# An antibody Fv against a helical DUF465 protein

One glutamate stands out on the helical face of our target, a DUF465 domain-containing protein from Gammaproteobacteria: it makes the only salt bridge with the starting antibody. Around it lie many glutamines and a few hydrophobic side chains. All structures and effects here are computed predictions, judged at the binding interface, and none is measured.

Target sequence: MLGESHALLVEFPAHKATIEALGQSDQAFTSQMQKYDALDNEIRELELSNSPIEDNEMHQMKHQRSILKDQLYQCLLHAS

Starting Fv: VH: QVQLVQSGAEVKKPGASVKVSCKASGYLSRQYFISWVRQAPGQGLEWMGVIYSKSNTNYAQKLQGRVTMTTDTSTSTAYMELRSLRSDDTAVYYCARFLPFVSGVWGQGTTVTVSS VL: DIQMTQSPSSLSASVGDRVTITCRASEDISLFFSWYQQKPGKAPKLLIYAADNLKTGVPSRFSGSGSGTDFTLTISSLQPEDFATYYCQQDLWVDTFGQGTKLEIK

The two are predicted to dock like this:
Amino acid sequence: MLGESHALLVEFPAHKATIEALGQSDQAFTSQMQKYDALDNEIRELELSNSPIEDNEMHQMKHQRSILKDQLYQCLLHAS
Amino acid sequence: QVQLVQSGAEVKKPGASVKVSCKASGYLSRQYFISWVRQAPGQGLEWMGVIYSKSNTNYAQKLQGRVTMTTDTSTSTAYMELRSLRSDDTAVYYCARFLPFVSGVWGQGTTVTVSS
Amino acid sequence: DIQMTQSPSSLSASVGDRVTITCRASEDISLFFSWYQQKPGKAPKLLIYAADNLKTGVPSRFSGSGSGTDFTLTISSLQPEDFATYYCQQDLWVDTFGQGTKLEIK
């Protein structure tokens, strides 16, 4: 799924209503969601271009993506 | 290698508007998360806002109603317009991209001077 | 909003000194934290990303540590080109900066 701009919705489709509600009402959630989506898209783009960056940099990007995903998921559970 | 090149210095009178451009080169990412940060003479860095997409922006509360951030993806250029200028808007205006890996890619800055 | 508080606001030091600058976040920001160096008339330059990762091309005398709310930048042996203003930044959400630490020659 190249260039997908709604990574959180793809990851958690059962939470669509909660994601949309928080996206309209919660600035912190919205900023984290868009940062997660941007990071996911950048990682995907770099992987498709044979990753022209150092392994440690790619590792850190993936680690941060995982942290954002977990934090966003906890926000979804708390708001449900 | 990402570079951000900004438009040149501006001198404005109070009440005018200014529009600063920020051209990205050397990258092809579809996400152009461009933040704008300003720095008044002798002061620290002040976050102004970010543009996530053409219709999705987040502005500092202090600047709500006076600032507009836009992008032109066909030219890889972001714009920041500040309206109803006051003397305390005199600053160097930076565009920057803040992501974990590419965080800290900054334009060279655009000096805007607001004086009578 | 997340508040970032740097300490000290200014510091005088000599070439060869070990310098430590701290930054505290008002809430847990994990490792979404960066250090920048700024010289007069220049844009800020990234030194440290993700709390403790040295950006390529930055001298190894710079190091970062911390996670959560308390972060530290250390310069192990100060050089003449290191006299500048240093800023911390969180980028977990709604990017914010510390007020800066001006490092001056004693």
């Amino acid at each position: 799924m190249l260039g997908e701009s709604h990574a959180l919705l793809v990851e958690f489709p059962a939470h669509k209503a909660t994601i949309e509600a928080l996206g309209q009402s919660d600035q912190a959630f919205t900023s984290q969601m868009q940062k997660y989506d941007a990071l996911d898209n950048e990682i995907r783009e770099l992987e498709l271009s044979n990753s022209p960056i150092e392994d440690n940099e790619m590792h850190q990007m993936k680690h941060q993506r995982s942290i954002l995903k977990d934090q966003l998921y906890q926000c979804l559970l708390h708001a449900s | 290698q990402v570079q951000l090149v900004q438009s040149g210095a501006e001198v404005k009178k109070p009440g005018a508007s200014v529009k600063v451009s920020c051209k990205a080169s050397g990258y092809l990412s579809r996400q152009y998360f461009i933040s704008w940060v300003r720095q008044a003479p002798g002061q620290g860095l002040e976050w102004m806002g970010v543009i996530y997409s053409k219709s999705n922006t987040n502005y500092a509360q202090k600047l709500q109603g006076r600032v507009t951030m836009t992008t032109d993806t066909s030219t890889s250029t972001a714009y920041m317009e500040l309206r109803s200028l006051r003397s305390d808007d005199t600053a160097v205006y930076y565009c920057a991209r803040f992501l974990p890996f590419v965080s800290g890619v900054w334009g060279q800055g655009t000096t805007v001077t607001v004086s009578s | 909003d997340i508040q970032m508080t740097q300490s000290p606001s200014s510091l005088s030091a000599s070439v060869g000194d070990r310098v430590t600058i701290t930054c505290r976040a008002s809430e847990d920001i994990s490792l979404f934290f960066s250090w920048y160096q700024q010289k007069p008339g220049k844009a800020p330059k990234l030194l440290i990303y993700a709390a403790d990762n040295l950006k390529t091309g930055v001298p190894s005398r710079f190091s970062g540590s911390g996670s959560g709310t308390d972060f530290t930048l250390t310069i192990s042996s100060l050089q003449p080109e290191d006299f500048a203003t240093y800023y911390c930044q969180q980028d977990l959400w709604v990017d914010t900066f510390g007020q800066g630490t001006k490092l001056e020659i004693k």

That glutamate is Glu42, and its partner is VH Arg97. Antibody residues are marked VH or VL and numbered sequentially along each chain; unmarked residues are the target's. Each design is built on, and compared with, the current lead.

## The loops facing Gln34 and Lys35

The first design combines VH Phe98→His, in CDR-H3, with VL Lys55→Met, in CDR-L2. The phenylalanine has no steady contact, and the lysine only grazes Glu57. Predicted affinity falls. The histidine reaches Lys35, but the methionine finds no partner, and the pose shifts, pulling VL Phe32 off Gln64 and Ile67. Removing a positive charge near Glu57 may contribute.

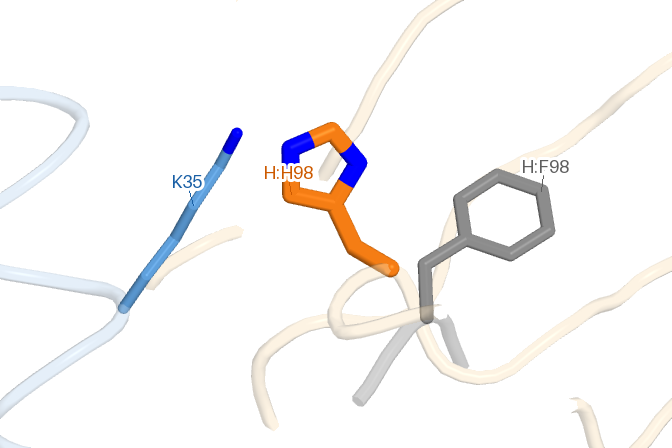
VH Phe98→His beside Lys35, with the old side chain gray, the new one orange and target residues blue. Only one of the repeated predictions is pictured each time, with dashes for its possible hydrogen bonds; the text goes by what most predictions agree on, which may be fewer bonds.

Next come VH Leu28→Ile, at a CDR-H1 position with no steady contact, and VH Tyr52→Leu, whose CDR-H2 ring rests against Gln34. This design ranks lower. The isoleucine makes no contact either, and the leucine hardly reaches Gln34. Leucine may suit this polar neighbor poorly, though either swap could be responsible.

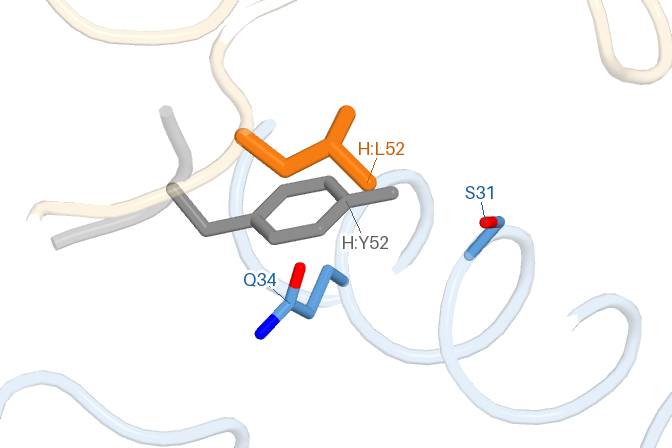
VH Tyr52→Leu near Ser31 and Gln34.

## The light chain along the helices

VL Asn53→Glu changes a CDR-L2 residue lying against Gln60, while VL Trp93→Ser removes a CDR-L3 ring from Ala28. Predicted affinity rises, and this becomes the current lead. Both new side chains touch the target only lightly, the glutamate at Asn56 and Gln60, the serine at Ala28, Ser31 and Gln32. VL Phe32 gains contact with Lys35. Perhaps shedding the bulky ring lets the light chain settle, but the contacts offer no clear explanation.

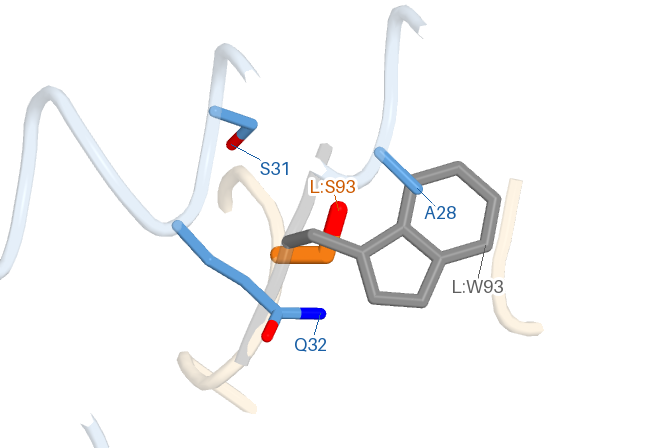
VL Trp93→Ser beside Ala28, Ser31 and Gln32.

In that lead, VH Asn56 leans on Gln34 and hydrogen-bonds to it, and VL Leu31 of CDR-L1 lies against Gln64 and Ile67. With VH Asn56→Asp and VL Leu31→Asn, the modelled interaction gets stronger, and both swaps are carried forward. The aspartate keeps the Gln34 bond. The asparagine hydrogen-bonds to Gln60 and Gln64, with a backbone bond to Gln64 as well. Elsewhere, VH Arg30 pairs with Glu45 and VH Asn58 bonds to Gln27. An amide can both donate and accept hydrogen bonds, so it plausibly suits these glutamines better than leucine, although the two swaps share the credit.

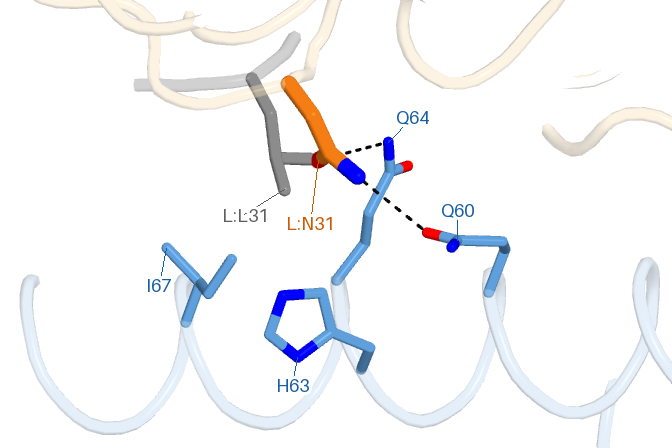
VL Leu31→Asn among Gln60, His63, Gln64 and Ile67.

## Around Glu42, Glu45 and Gln60

VH Pro100, in CDR-H3, sits against Glu42 and Met61, whereas VH Lys54, in CDR-H2, has no steady partner. Together, VH Pro100→Gly and VH Lys54→Asn are computed to be strongly unfavorable. The glycine merely brushes Gln64, the asparagine has no partner, and the Glu45 salt bridge disappears. Proline supplies both a nonpolar surface and a rigid backbone, and losing them is the likelier cause.

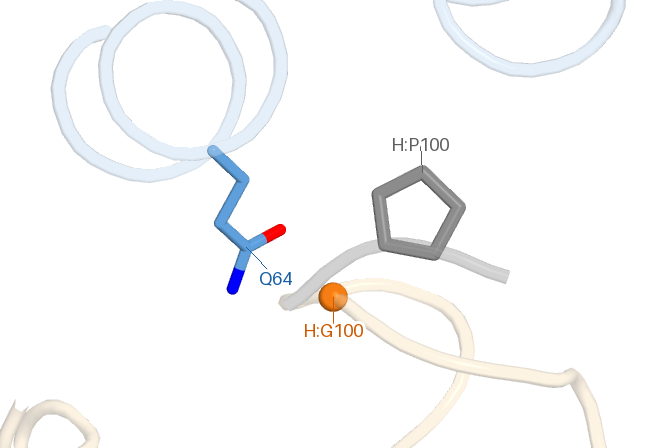
VH Pro100→Gly near Gln64, with the old binder laid onto the new pose.

Two tyrosines change next, through VH Tyr27→Met and VL Tyr49→Leu. The first, in CDR-H1, hydrogen-bonds to Glu42; the second, a framework residue, bonds to Asn56 and covers Glu57 and Gln60. Predicted affinity falls sharply. Neither replacement holds a contact. Both lack the hydroxyl and the broad ring that probably fit these polar patches, but we cannot divide the loss between them.

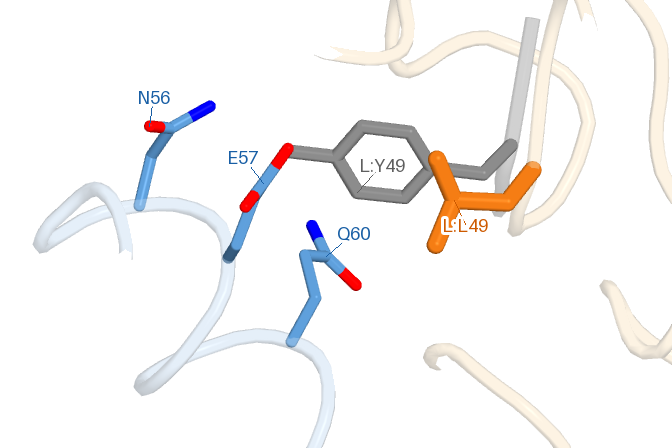
VL Tyr49→Leu beside Asn56, Glu57 and Gln60.

VH Arg30→Ser replaces the CDR-H1 salt-bridge partner of Glu45, and VH Tyr52→Ser takes the ring off Gln34. The ranking is about the same, so the current lead stays. VH Ser30 hydrogen-bonds to Asn41 and Glu45, while VH Ser52 has no steady contact and VH Asp56 loses its Gln34 bond. The new bonds may offset the losses, suggesting that Glu45 can accept a neutral partner.

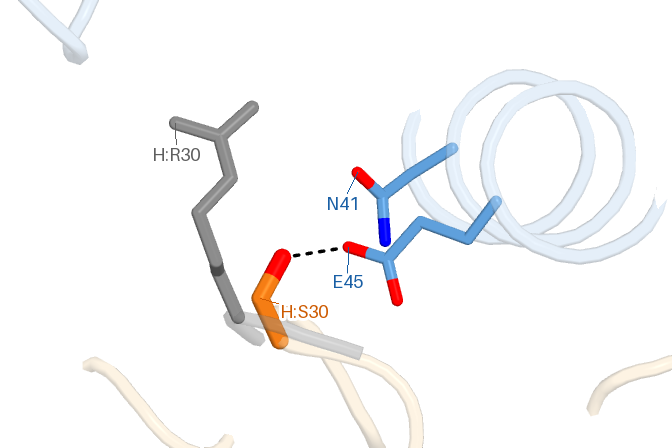
VH Arg30→Ser beside Asn41 and Glu45.

## CDR-H3 and the surrounding loops

VH Pro100→Gly, which removes the ring from Glu42 and Met61, now comes with VL Ser93→Thr, where serine skims Ala28, Ser31 and Gln32. The predicted effect is strongly negative. Threonine keeps those light contacts and adds a faint one with Lys35, but glycine only grazes Leu39, Glu42, Met61 and Gln64. Two large losses with different companion swaps point toward the proline.

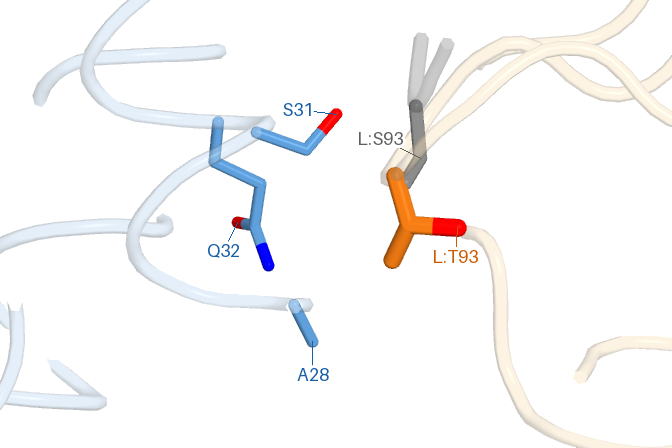
VL Ser93→Thr beside Ala28, Ser31 and Gln32.

In the current lead, VL Glu53 hydrogen-bonds to Asn56 and Gln60, and VH Tyr52 still lies on Gln34. VL Glu53→Asn with VH Tyr52→Asn leaves predicted affinity essentially unchanged, and neither is kept. VL Asn53 touches its neighbors only lightly and VH Asn52 has no steady contact. VH Phe33, however, gains contacts with Gln34 and Lys35, which may compensate. Neither original side chain looks indispensable.

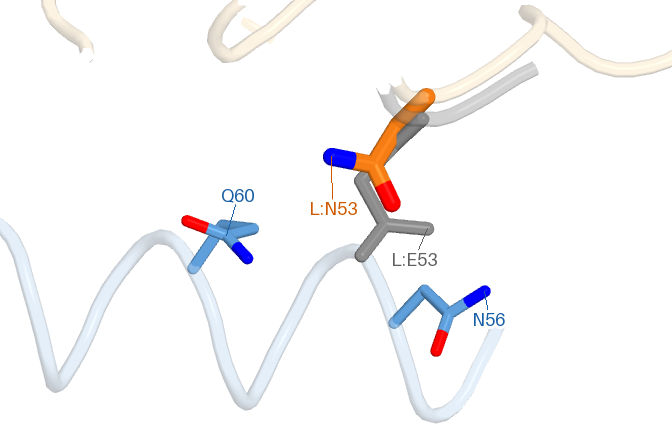
VL Glu53→Asn beside Asn56 and Gln60.

VH Phe101 spreads over Glu57, Gln60 and Met61, next to the proline on Glu42 and Met61. Combining VH Phe101→Asn with VH Pro100→Gly makes the modelled interaction much weaker. The glycine loses steady contact, the asparagine just reaches Gln64, and the pose shifts. The loop has presumably lost the nonpolar surface that covers Met61.

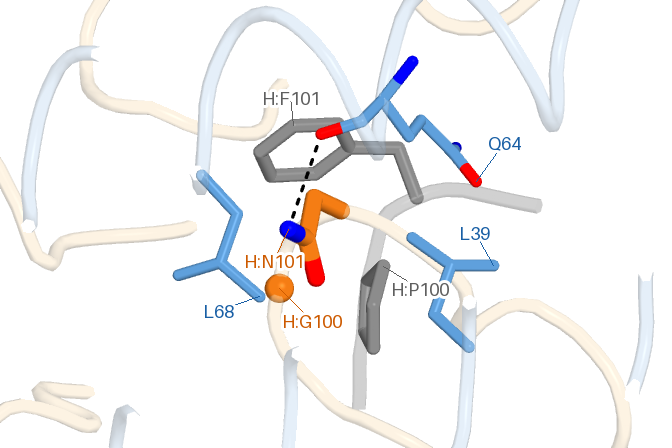
VH Phe101→Asn and VH Pro100→Gly near Leu39, Gln64 and Leu68, with the old binder laid onto the new pose.

VH Arg97→Asn changes the CDR-H3 partner of Glu42, alongside VH Tyr52→Leu at the Gln34 contact. This design ranks far lower. The asparagine has no steady contact, the leucine scarcely meets Gln34, and the antibody adopts a different pose. The leucine also appeared in an earlier, smaller loss, so the missing salt bridge probably adds to the damage.

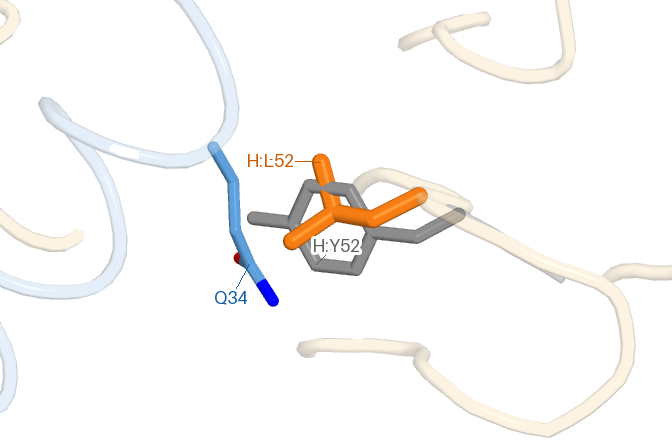
VH Tyr52→Leu near Gln34, with the old binder laid onto the new pose.

## The surface from Ile53 to Leu68

VL Phe32, in CDR-L1, lies across Gln64, Ile67 and Leu68, while VH Ser29, in CDR-H1, lightly touches Glu42 and Glu45. With VL Phe32→Ser and VH Ser29→His, predicted affinity drops steeply. The new serine only brushes Gln32, the histidine has no steady partner, and the pose shifts. Serine is probably too small and polar to cover the hydrophobic pair Ile67 and Leu68.

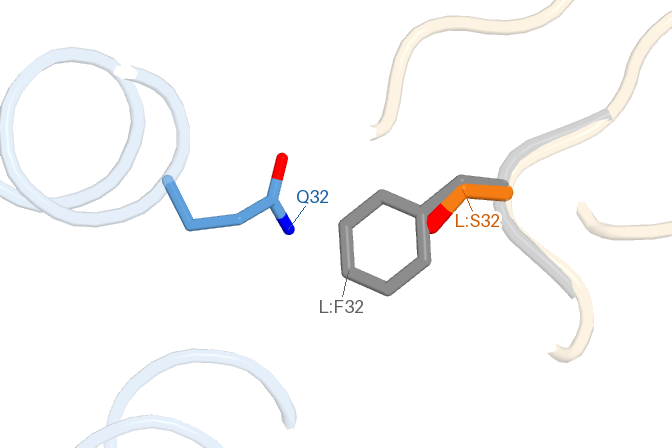
VL Phe32→Ser near Gln32, with the old binder laid onto the new pose.

VH Arg97→Lys keeps the charge facing Glu42, and VH Phe101→Tyr adds a hydroxyl to the ring on Glu57, Gln60 and Met61. The pair is computed to be highly unfavorable. Lysine fails to hold the salt bridge, tyrosine lies against Gln64 instead, and the shifted pose takes VH Pro100 off Met61. Arginine's longer reach and forked tip may matter, as may a wholly nonpolar ring beside methionine.

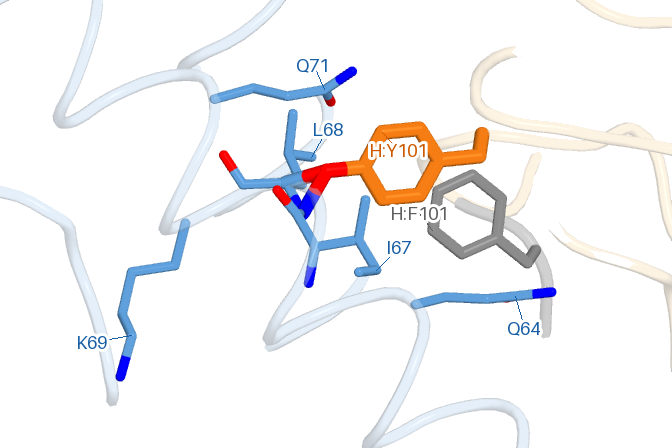
VH Phe101→Tyr near Gln64, Ile67, Leu68 and Gln71, with the old binder laid onto the new pose.

VH Pro100→Leu puts a larger side chain at the Glu42 and Met61 contact, while VH Asp56→Ser alters the hydrogen-bond partner of Gln34. The modelled interaction weakens greatly. Leucine retains Met61 but not Glu42, serine only grazes Gln34, and the pose shifts, costing VL Asn31 its bond to Gln60. Since both glycine and leucine accompany large losses, proline's shape may count for more than hydrophobicity alone.

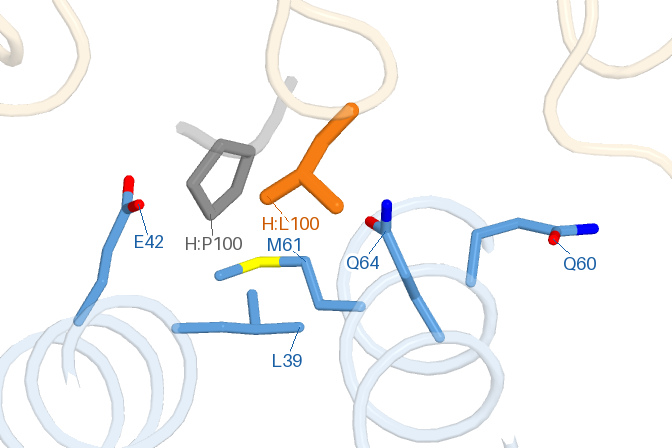
VH Pro100→Leu among Leu39, Glu42, Gln60, Met61 and Gln64.

VH Asp56→Glu lengthens the acid bonded to Gln34, and VH Val102→Lys replaces the CDR-H3 residue touching Ile53. The predicted effect is roughly neutral, and the current lead stays. The glutamate lightly touches Glu4 and Gln34, and the lysine has no steady contact. Both original contacts therefore seem of minor importance.

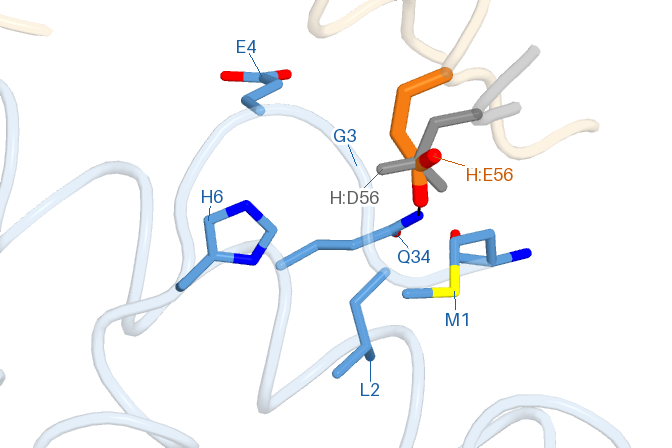
VH Asp56→Glu near Glu4, His6 and Gln34.

## The interface as a whole

The best design carries VH Asn56→Asp, VL Leu31→Asn, VL Asn53→Glu and VL Trp93→Ser. It ranks far higher than the start, and its interface is predicted with confidence.

Final Fv: VH: QVQLVQSGAEVKKPGASVKVSCKASGYLSRQYFISWVRQAPGQGLEWMGVIYSKSDTNYAQKLQGRVTMTTDTSTSTAYMELRSLRSDDTAVYYCARFLPFVSGVWGQGTTVTVSS VL: DIQMTQSPSSLSASVGDRVTITCRASEDISNFFSWYQQKPGKAPKLLIYAADELKTGVPSRFSGSGSGTDFTLTISSLQPEDFATYYCQQDLSVDTFGQGTKLEIK

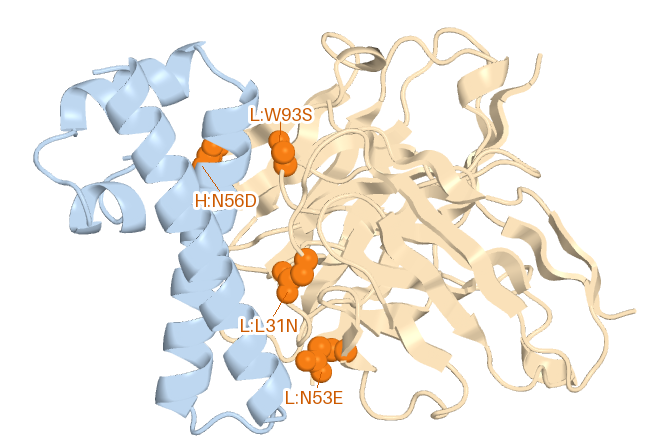
The final complex, with the target pale blue, the binder pale orange and side chains that differ from the start as orange spheres.

Because the swaps come in pairs, each positional lesson is an inference. The predictions favor a core of arginine at VH 97 for Glu42, proline and phenylalanine at VH 100 and 101 over Met61, and phenylalanine at VL 32 on Ile67 and Leu68. Around that core they favor hydrogen-bonding side chains: asparagine at VL 31 for Gln60 and Gln64, and tyrosines at VH 27 for Glu42 and VL 49 for Asn56. Serine appears preferable to tryptophan at VL 93.

There is more freedom at VH 30, 52, 56 and 102 and at VL 53, where polar alternatives are tolerated. The predictions argue against leucine at VH 52, against stripping the core of its rings, and against assuming that a similar side chain can stand in for the arginine or phenylalanine of CDR-H3.